User: The target is an EthD domain-containing protein from Leotiomycetes: MAPPGLLWVNSKITSPQVSKDSFNKWYNQVHIPDIFASQGIESACRYKSTNPSADHPYLALYHIKDLDFLISAEFQAIPRTSTDYFPGPTHLCFDYAHFTSRIYEHIDTYEPDPVVSAAQRILISLL

The starting antibody Fv is: VH: QVQLVESGGGVVQPGGSLRLSCAASGFTFSYNNMHWVRQVPGKGLEWVAIIFNDEDFKYYADSVQGRFTISRDNSKKTLFLRMNSLRAEDTAVYYCAKFDQRVLALKYWGQGTLVTVSS VL: DIQMTQSPSTLSASVGDRVTITCRASQGVKNILAWYQQKPGKAPKLLIYKASNLASGVPSRFSGSGSGTEFTLTITSLQPEDFATYYCQQSYRPGTFGQGTKVEIK

Folding the sequences together gives this model.
């Protein structure tokens, strides 16, 4: 079993055909639920850069129990299309946004108040 | 329809380097994850590496980690495997293969290219 | 690493025979198991995916069953063209292949 870790995903919209609101709605309502359906992700959270000039302003962080999941068939099968949120003919998110990823192995966790940290982890995993 | 054609195999000395190519056609290359799989002549199959369509998402078998580099050129619809520090046990036929999301398996394979590491 | 163990390593059979090949995983892989056929000098060909689904263009005499750790490939009426080596592969975690089963036609 591989160690636990973090999948760090930055993204930016690359087409005027997809609005910020539409992209984030797809991410929150379709993509993250699809990722959780693969059952390899422990938790997820999304962030937006406070810098209006950021090149990749969106960030998603995924806590992964077993990093070997990232090369599994289940991870590879996560849908990358949506007819509701990405125009045709492909409906493919990669035609309308650019994603960059980094993978980190877990080293250690600091939790000064375990009750608060458990609540934070639950909130992060809710979308 | 879907075609994968490997090239670049040959004979190389231990410690040498070689670059394999895989030309892809019949599908949208840039949307698809690609794999390398090898087979020692007369022996079984061994997965070597994967590269995802969306980034530098790359993973390697332990036996090749640090020596092999998978890469792709989406504009030329070509997959690559750069093999450095070659060893006798790297002697094999190297296949490129395409994963299919509906079947959850490597559905399409090239014909293979032979790499011989001869001391 | 999930180890895949096939048995037998080699089997001999006559045309018309029923042939059974087993594949055992060192830990559970759900149904994320494929079977491939490989003839000499050729690339592997997908036969069965998700443990029991027949790939397009594969004759109905081939079937697969199992889940978790034990899987079976069956050929119900062996034909001359079925002389080949068969491999299982799990893809639940870093894809690993069984060592192969060579089917020889008498």
């Amino acid at each position: 079993m591989a160690p636990p870790g973090l999948l760090w995903v930055n993204s930016k919209i690359t087409s005027p055909q997809v609005s910020k609101d539409s992209f984030n709605k797809w991410y929150n309502q379709v993509h993250i639920p699809d990722i959780f359906a693969s059952q390899g992700i422990e938790s997820a959270c999304r962030y937006k850069s406070t810098n209006p000039s950021a090149d990749h302003p969106y960030l998603a962080l995924y806590h992964i129990k077993d990093l070997d999941f990232l090369i599994s068939a289940e991870f590879q099968a996560i849908p990358r299309t949506s007819t509701d949120y990405f125009p045709g003919p492909t409906h493919l998110c990669f035609d309308y946004a650019h994603f960059t990823s980094r993978i980190y192995e877990h080293i250690d966790t600091y939790e000064p108040d375990p009750v608060v940290s458990a609540a934070q982890r639950i909130l992060i995993s809710l979308l | 329809q879907v075609q994968l054609v490997e090239s670049g195999g040959g004979v190389v000395q231990p410690g040498g380097s070689l670059r394999l190519s895989c030309a892809a056609s019949g599908f949208t290359f840039s949307y698809n994850n690609m794999h390398w799989v090898r087979q020692v002549p007369g022996k079984g199959l061994e997965w070597v590496a994967i590269i995802f369509n969306d980034e530098d998402f790359k993973y390697y078998a332990d036996s090749v980690q640090g020596r092999f580099t998978i890469s792709r050129d989406n504009s030329k619809k070509t997959l690559f495997l750069r093999m450095n520090s070659l060893r006798a046990e790297d002697t094999a036929v190297y296949y490129c293969a395409k994963f299919d999301q509906r079947v959850l398996a490597l559905k399409y394979w090239g014909q293979g290219t032979l790499v011989t590491v001869s001391s | 690493d999930i180890q895949m163990t096939q048995s037998p390593s080699t089997l001999s059979a006559s045309v018309g025979d029923r042939v059974t090949i087993t594949c055992r995983a060192s830990q559970g892989v759900k149904n994320i198991l494929a079977w491939y056929q490989q003839k000499p000098g050729k690339a592997p060909k997908l036969l069965i995916y998700k443990a029991s689904n027949l790939a397009s263009g594969v004759p109905s005499r081939f079937s697969g069953s199992g889940s978790g750790t034990e899987f079976t490939l069956t050929i119900t009426s062996l034909q001359p063209e079925d002389f080949a080596t068969y491999y299982c592969q799990q893809s639940y975690r870093p894809g690993t292949f069984g060592q192969g089963t060579k089917v020889e036609i008498k």

How does it sit?

Model: Numbering runs sequentially along each chain, and residues not marked VH or VL are the target's. Both chains gather around a helical stretch, Asp68 to Ala77. VH Asn33 and VH His35 hydrogen-bond to Gln76, while VL Lys30 and VL Arg93 form salt bridges with Glu74 and Asp66. VH also reaches Asp95 and the strand carrying Ser101. All structures and binding effects here are computed, not measured.

User: How does the mutation VH Phe57Gln affect binding strength?

Model: Predicted binding strength increases. The ring packs against Leu7, Phe75, Ser101 and Ile103; glutamine keeps Ile103 and hydrogen-bonds to Ser101, whose hydroxyl may prefer a polar neighbour. This becomes the best design so far, on which the next trial builds.

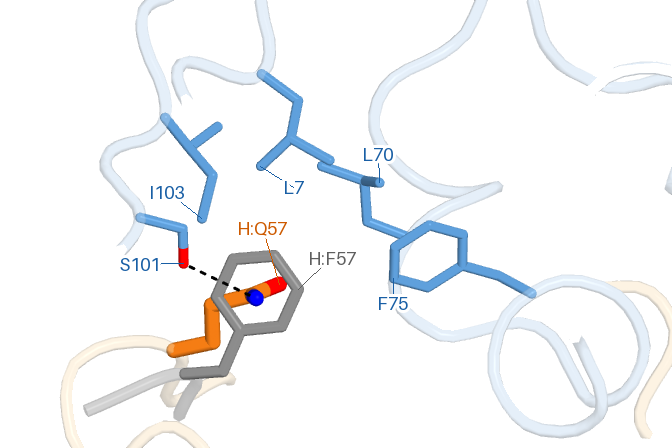
VH Phe57Gln near Phe75, Ser101 and Ile103, with the old side chain gray, the new orange and target residues blue. Dashes in these pictures mark polar contacts in a single prediction; the discussion ignores those that don't recur across predictions.

User: Would VH Ser30Arg disrupt binding?

Model: Yes, predicted binding is badly disrupted. Serine has no steady contact, and arginine only grazes Asp95. VH Ile50 also replaces VH Trp47 against Ile71, but these shifts hardly explain the loss.

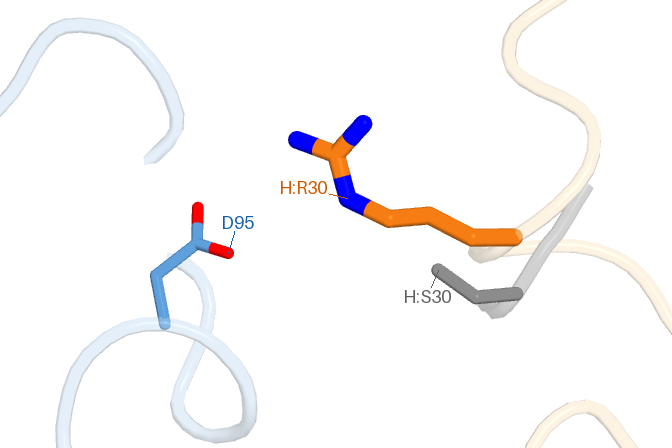
VH Ser30Arg beside Asp95.

User: Before I order VH Ile50Glu, does it hurt binding?

Model: Yes, predicted binding suffers greatly. Isoleucine packs against Gln76, whereas the glutamate variant cannot be placed reliably. Burying a charge here is probably costly.

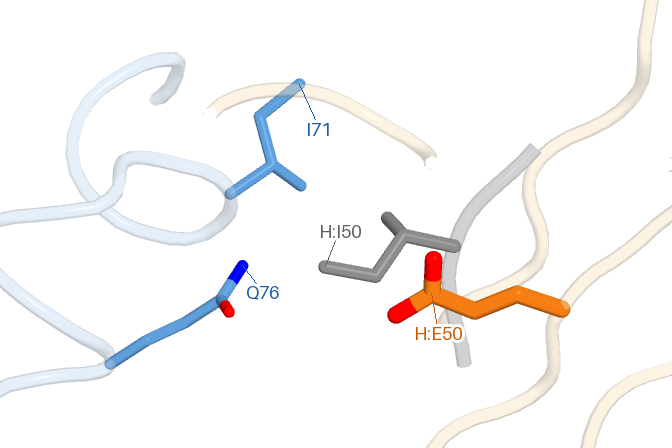
VH Ile50Glu with Ile71 and Gln76.

User: Claim: VL Ser91Gly beats the best design so far. Agree?

Model: Disagree; it is predicted to bind worse. The backbone hydrogen bond to Ala73 survives, so contacts don't explain the drop. Glycine may loosen the loop.

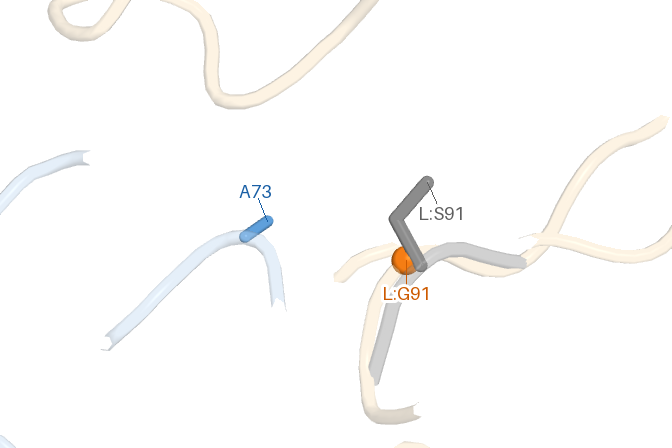
VL Ser91Gly beside Ala73.

User: What is the impact of VL Lys30Arg?

Model: Computed binding strength falls sharply. Arginine keeps the salt bridge with Glu74 but loses lysine's hydrogen bond to Gln39. Its broader tip may be unable to serve both partners.

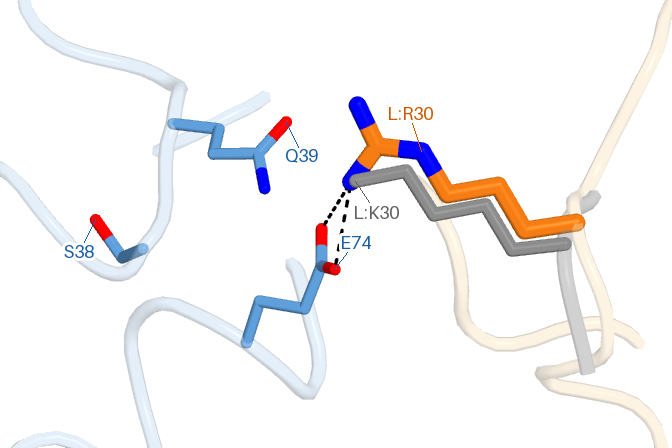
VL Lys30Arg with Gln39 and Glu74.

User: Would VL Gly95Pro disrupt binding?

Model: No, it enhances predicted binding and is carried forward. Glycine has no steady contact and proline merely brushes Ile71, so the benefit may come from stiffening the loop.

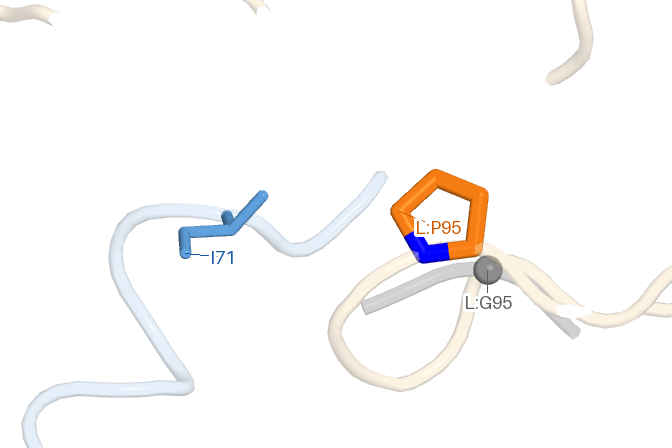
VL Gly95Pro near Ile71.

User: If I order VH Gln57Lys, does binding suffer?

Model: No, the prediction is essentially neutral. Glutamine now simply rests against Ser101; lysine hydrogen-bonds to it and also packs on Phe75 and Ile103. Either flexible polar side chain seems to suit, and glutamine stays.

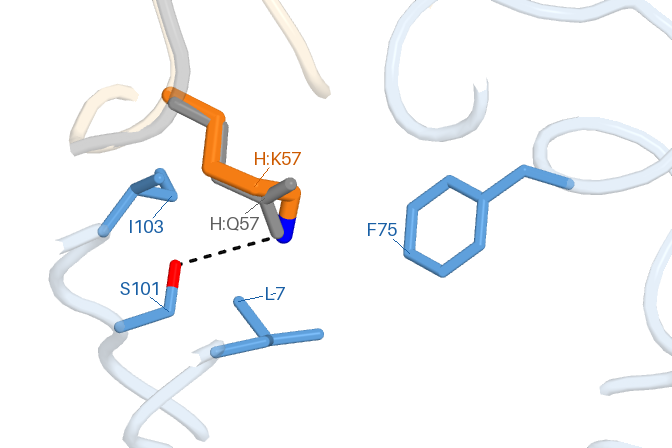
VH Gln57Lys with Phe75, Ser101 and Ile103.

User: Claim: VL Ile32Val is an improvement. Agree?

Model: Disagree; predicted binding is about equal. The shorter valine gives up packing on Glu74 and just skims Ala73, suggesting that this packing contributes little. Isoleucine stays.

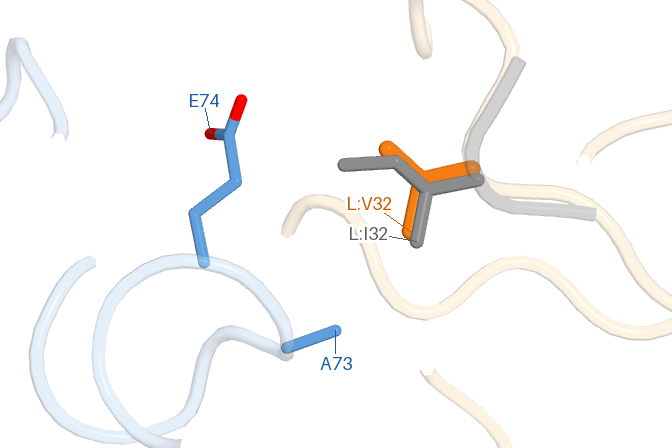
VL Ile32Val with Ala73 and Glu74.

User: Identify the combined impact of VH Gln57Tyr, VH Phe99Thr and VL Arg93Phe.

Model: Predicted binding strength drops steeply, and no trustworthy pose emerges. The mutations put a ring back beside Ser101, remove one from Ala73 and Gln76, and take away the charge paired with Asp66. Any of them could be responsible.

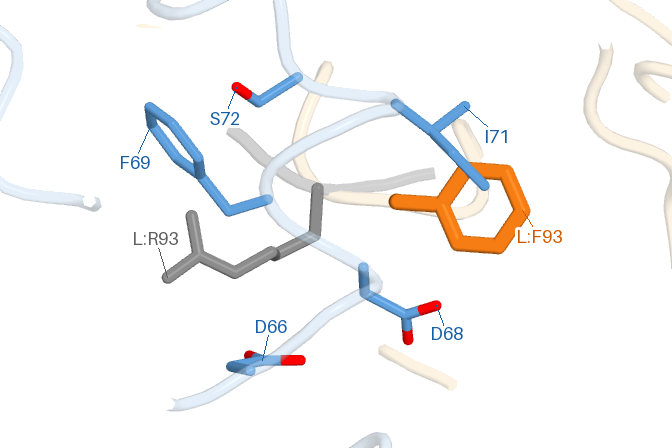
VL Arg93Phe, laid onto the earlier design's pose, with Asp66, Asp68 and Phe69.

User: Would VH Tyr59Gly disrupt binding?

Model: No, modelled binding looks undisturbed. Tyrosine covers Leu70, Ile71 and Ile103, while glycine scarcely reaches Ile71. The contacts don't explain why losing that hydrophobic packing is tolerated. Tyrosine stays.

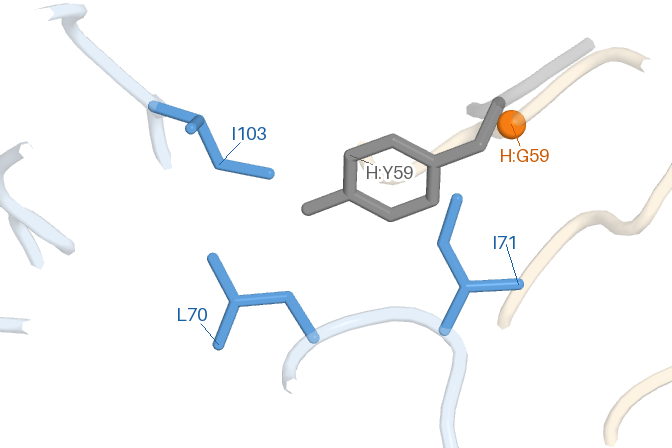
VH Tyr59Gly with Leu70, Ile71 and Ile103.

User: Before VL Pro94Lys goes on the order sheet, does it hurt?

Model: No, it is predicted to be about neutral. Lysine keeps proline's packing on Ile71 but loses Asp68, which now lies near the like-charged VL Asp1. No salt bridge forms, and proline stays.

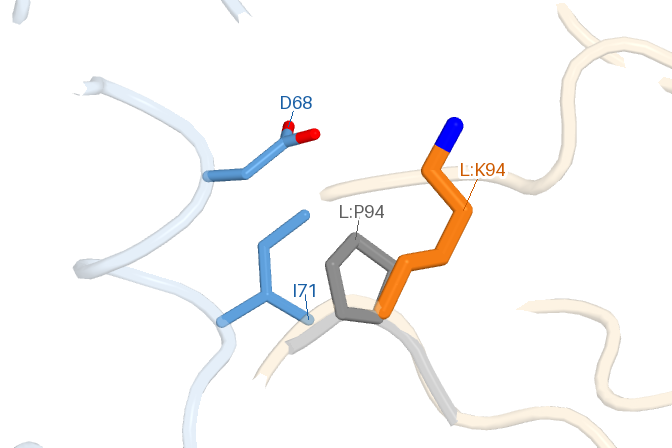
VL Pro94Lys with Asp68 and Ile71.

User: Claim: VH Ser30Arg, VH Tyr31Ala and VH Asp54Asn together improve on the best design so far. Agree?

Model: Agree, the variant is predicted to bind better, and all three are carried forward. Unlike serine, arginine forms a salt bridge with Asp95. Alanine keeps tyrosine's contact with Leu92 but drops its hydrogen bond to Asp95, and asparagine preserves aspartate's hydrogen bond to Ser101. Since arginine fares badly without these partners, removing the tyrosine may open its path to Asp95, though no mutation can be credited alone.

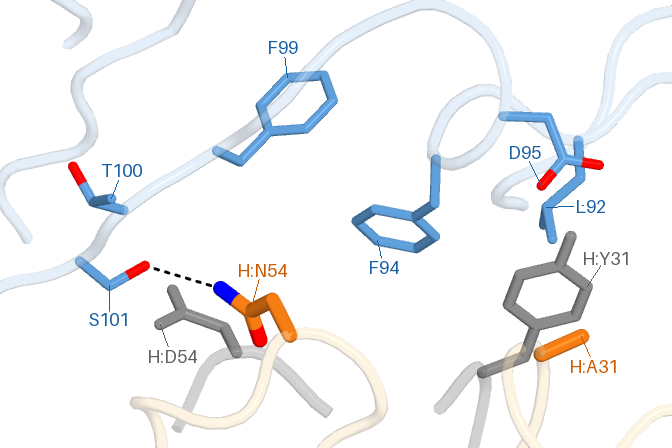
VH Tyr31Ala and VH Asp54Asn with Leu92, Asp95 and Ser101.

User: What do VH Gln101Ala, VH Val103Leu and VL Ser91Gly do together?

Model: Predicted binding strength is about unchanged, so none is kept. Alanine still packs on Ala77 but loses glutamine's hydrogen bond to its backbone. Neither valine nor leucine makes steady contact, and glycine retains the Ala73 bond. VH Asp56 gains packing on Ser101. Glycine's earlier cost may be offset here.

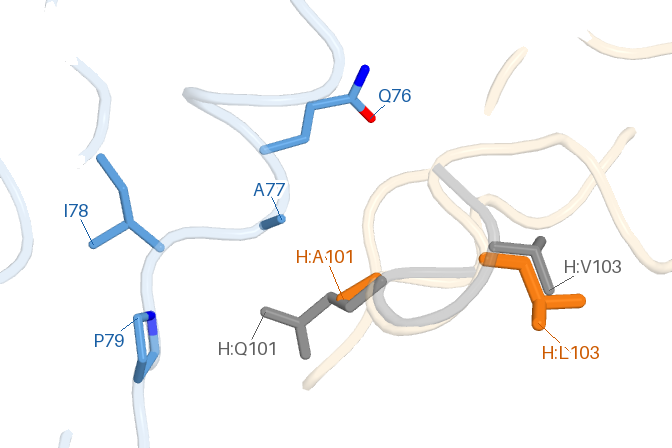
VH Gln101Ala and VH Val103Leu near Gln76, Ala77 and Ile78.

User: Would VH His35Tyr, VH Leu104Thr and VL Ser91Asn disrupt binding?

Model: No, computed binding holds about level. Tyrosine and asparagine preserve the hydrogen bonds to Gln76 and Ala73, respectively, and add packing there, while threonine loosens leucine's hold on Ala73. Elsewhere, VH Gln101 gains a hydrogen bond to the Ile78 backbone, but VH Trp47 and VH Ile50 lose packing. Gains and losses may cancel; the set is not kept.

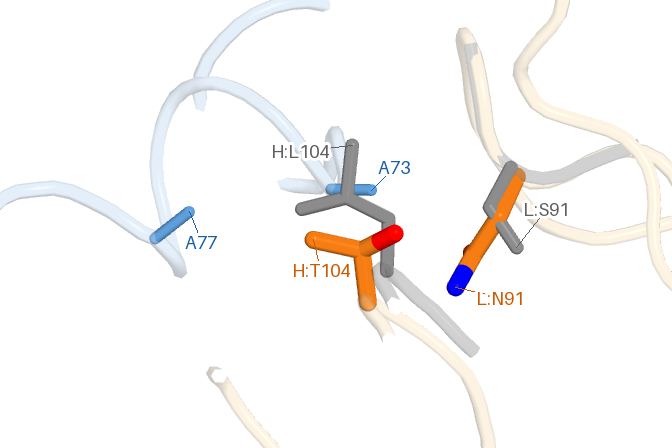
VL Ser91Asn and VH Leu104Thr with Ala73 and Ala77.

User: Before I order VH Ala31Thr, VH Asn54Leu and VL Ser91Ala, do they hurt binding?

Model: No, together they are essentially neutral in the prediction and are not adopted. Threonine touches Leu92 more lightly than alanine does. Leucine trades the Ser101 hydrogen bond for packing on Phe94, perhaps an even exchange, and VL Ala91 keeps the backbone bond to Ala73.

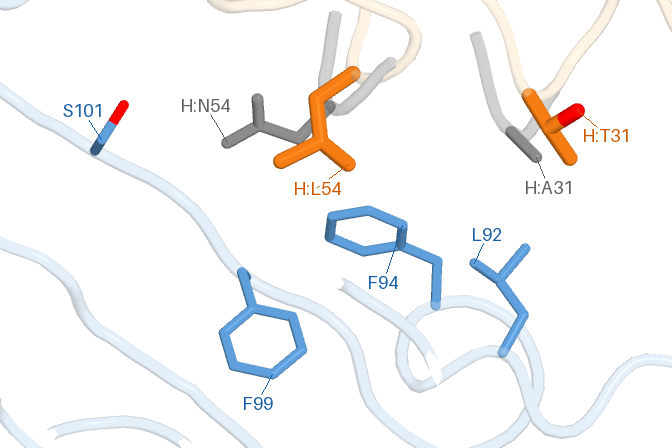
VH Asn54Leu and VH Ala31Thr with Leu92, Phe94 and Ser101.

User: Which design is best overall?

Model: The one with VH Ser30Arg, VH Tyr31Ala, VH Asp54Asn, VH Phe57Gln and VL Gly95Pro. It has a confidently modelled interface and is predicted to bind far better than the start.

Its sequence is: VH: QVQLVESGGGVVQPGGSLRLSCAASGFTFRANNMHWVRQVPGKGLEWVAIIFNNEDQKYYADSVQGRFTISRDNSKKTLFLRMNSLRAEDTAVYYCAKFDQRVLALKYWGQGTLVTVSS VL: DIQMTQSPSTLSASVGDRVTITCRASQGVKNILAWYQQKPGKAPKLLIYKASNLASGVPSRFSGSGSGTEFTLTITSLQPEDFATYYCQQSYRPPTFGQGTKVEIK

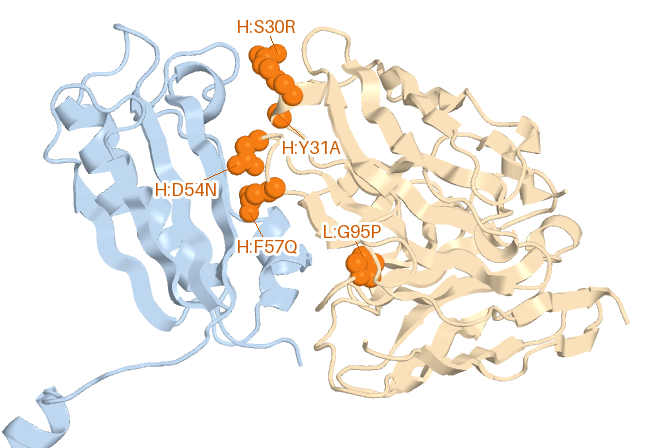
The whole final complex, with the target pale blue, the binder pale orange and side chains that differ from the start as orange spheres.

User: What does this target want from a binder?

Model: The predictions favor a firm hold on the helical stretch. Gln76 takes hydrogen bonds from VH Asn33 and VH His35, with hydrophobic packing from VH Ile50, VH Phe52 and VH Phe99. Ala73 pairs with the backbone of VL Ser91, in a loop that benefits from VL Pro95.

Around that core, they favor positive charges facing acids: VL Lys30 at Glu74, VL Arg93 at Asp66, and VH Arg30 at Asp95 when accompanied by VH Ala31 and VH Asn54. Beside Ser101, a flexible polar residue suits VH position 57. VH Tyr59, VL Ile32 and VL Pro94 each tolerate the replacement tried.

They disfavor glutamate at VH position 50, arginine at VL position 30, and either VH Ser30Arg or VL Ser91Gly on its own.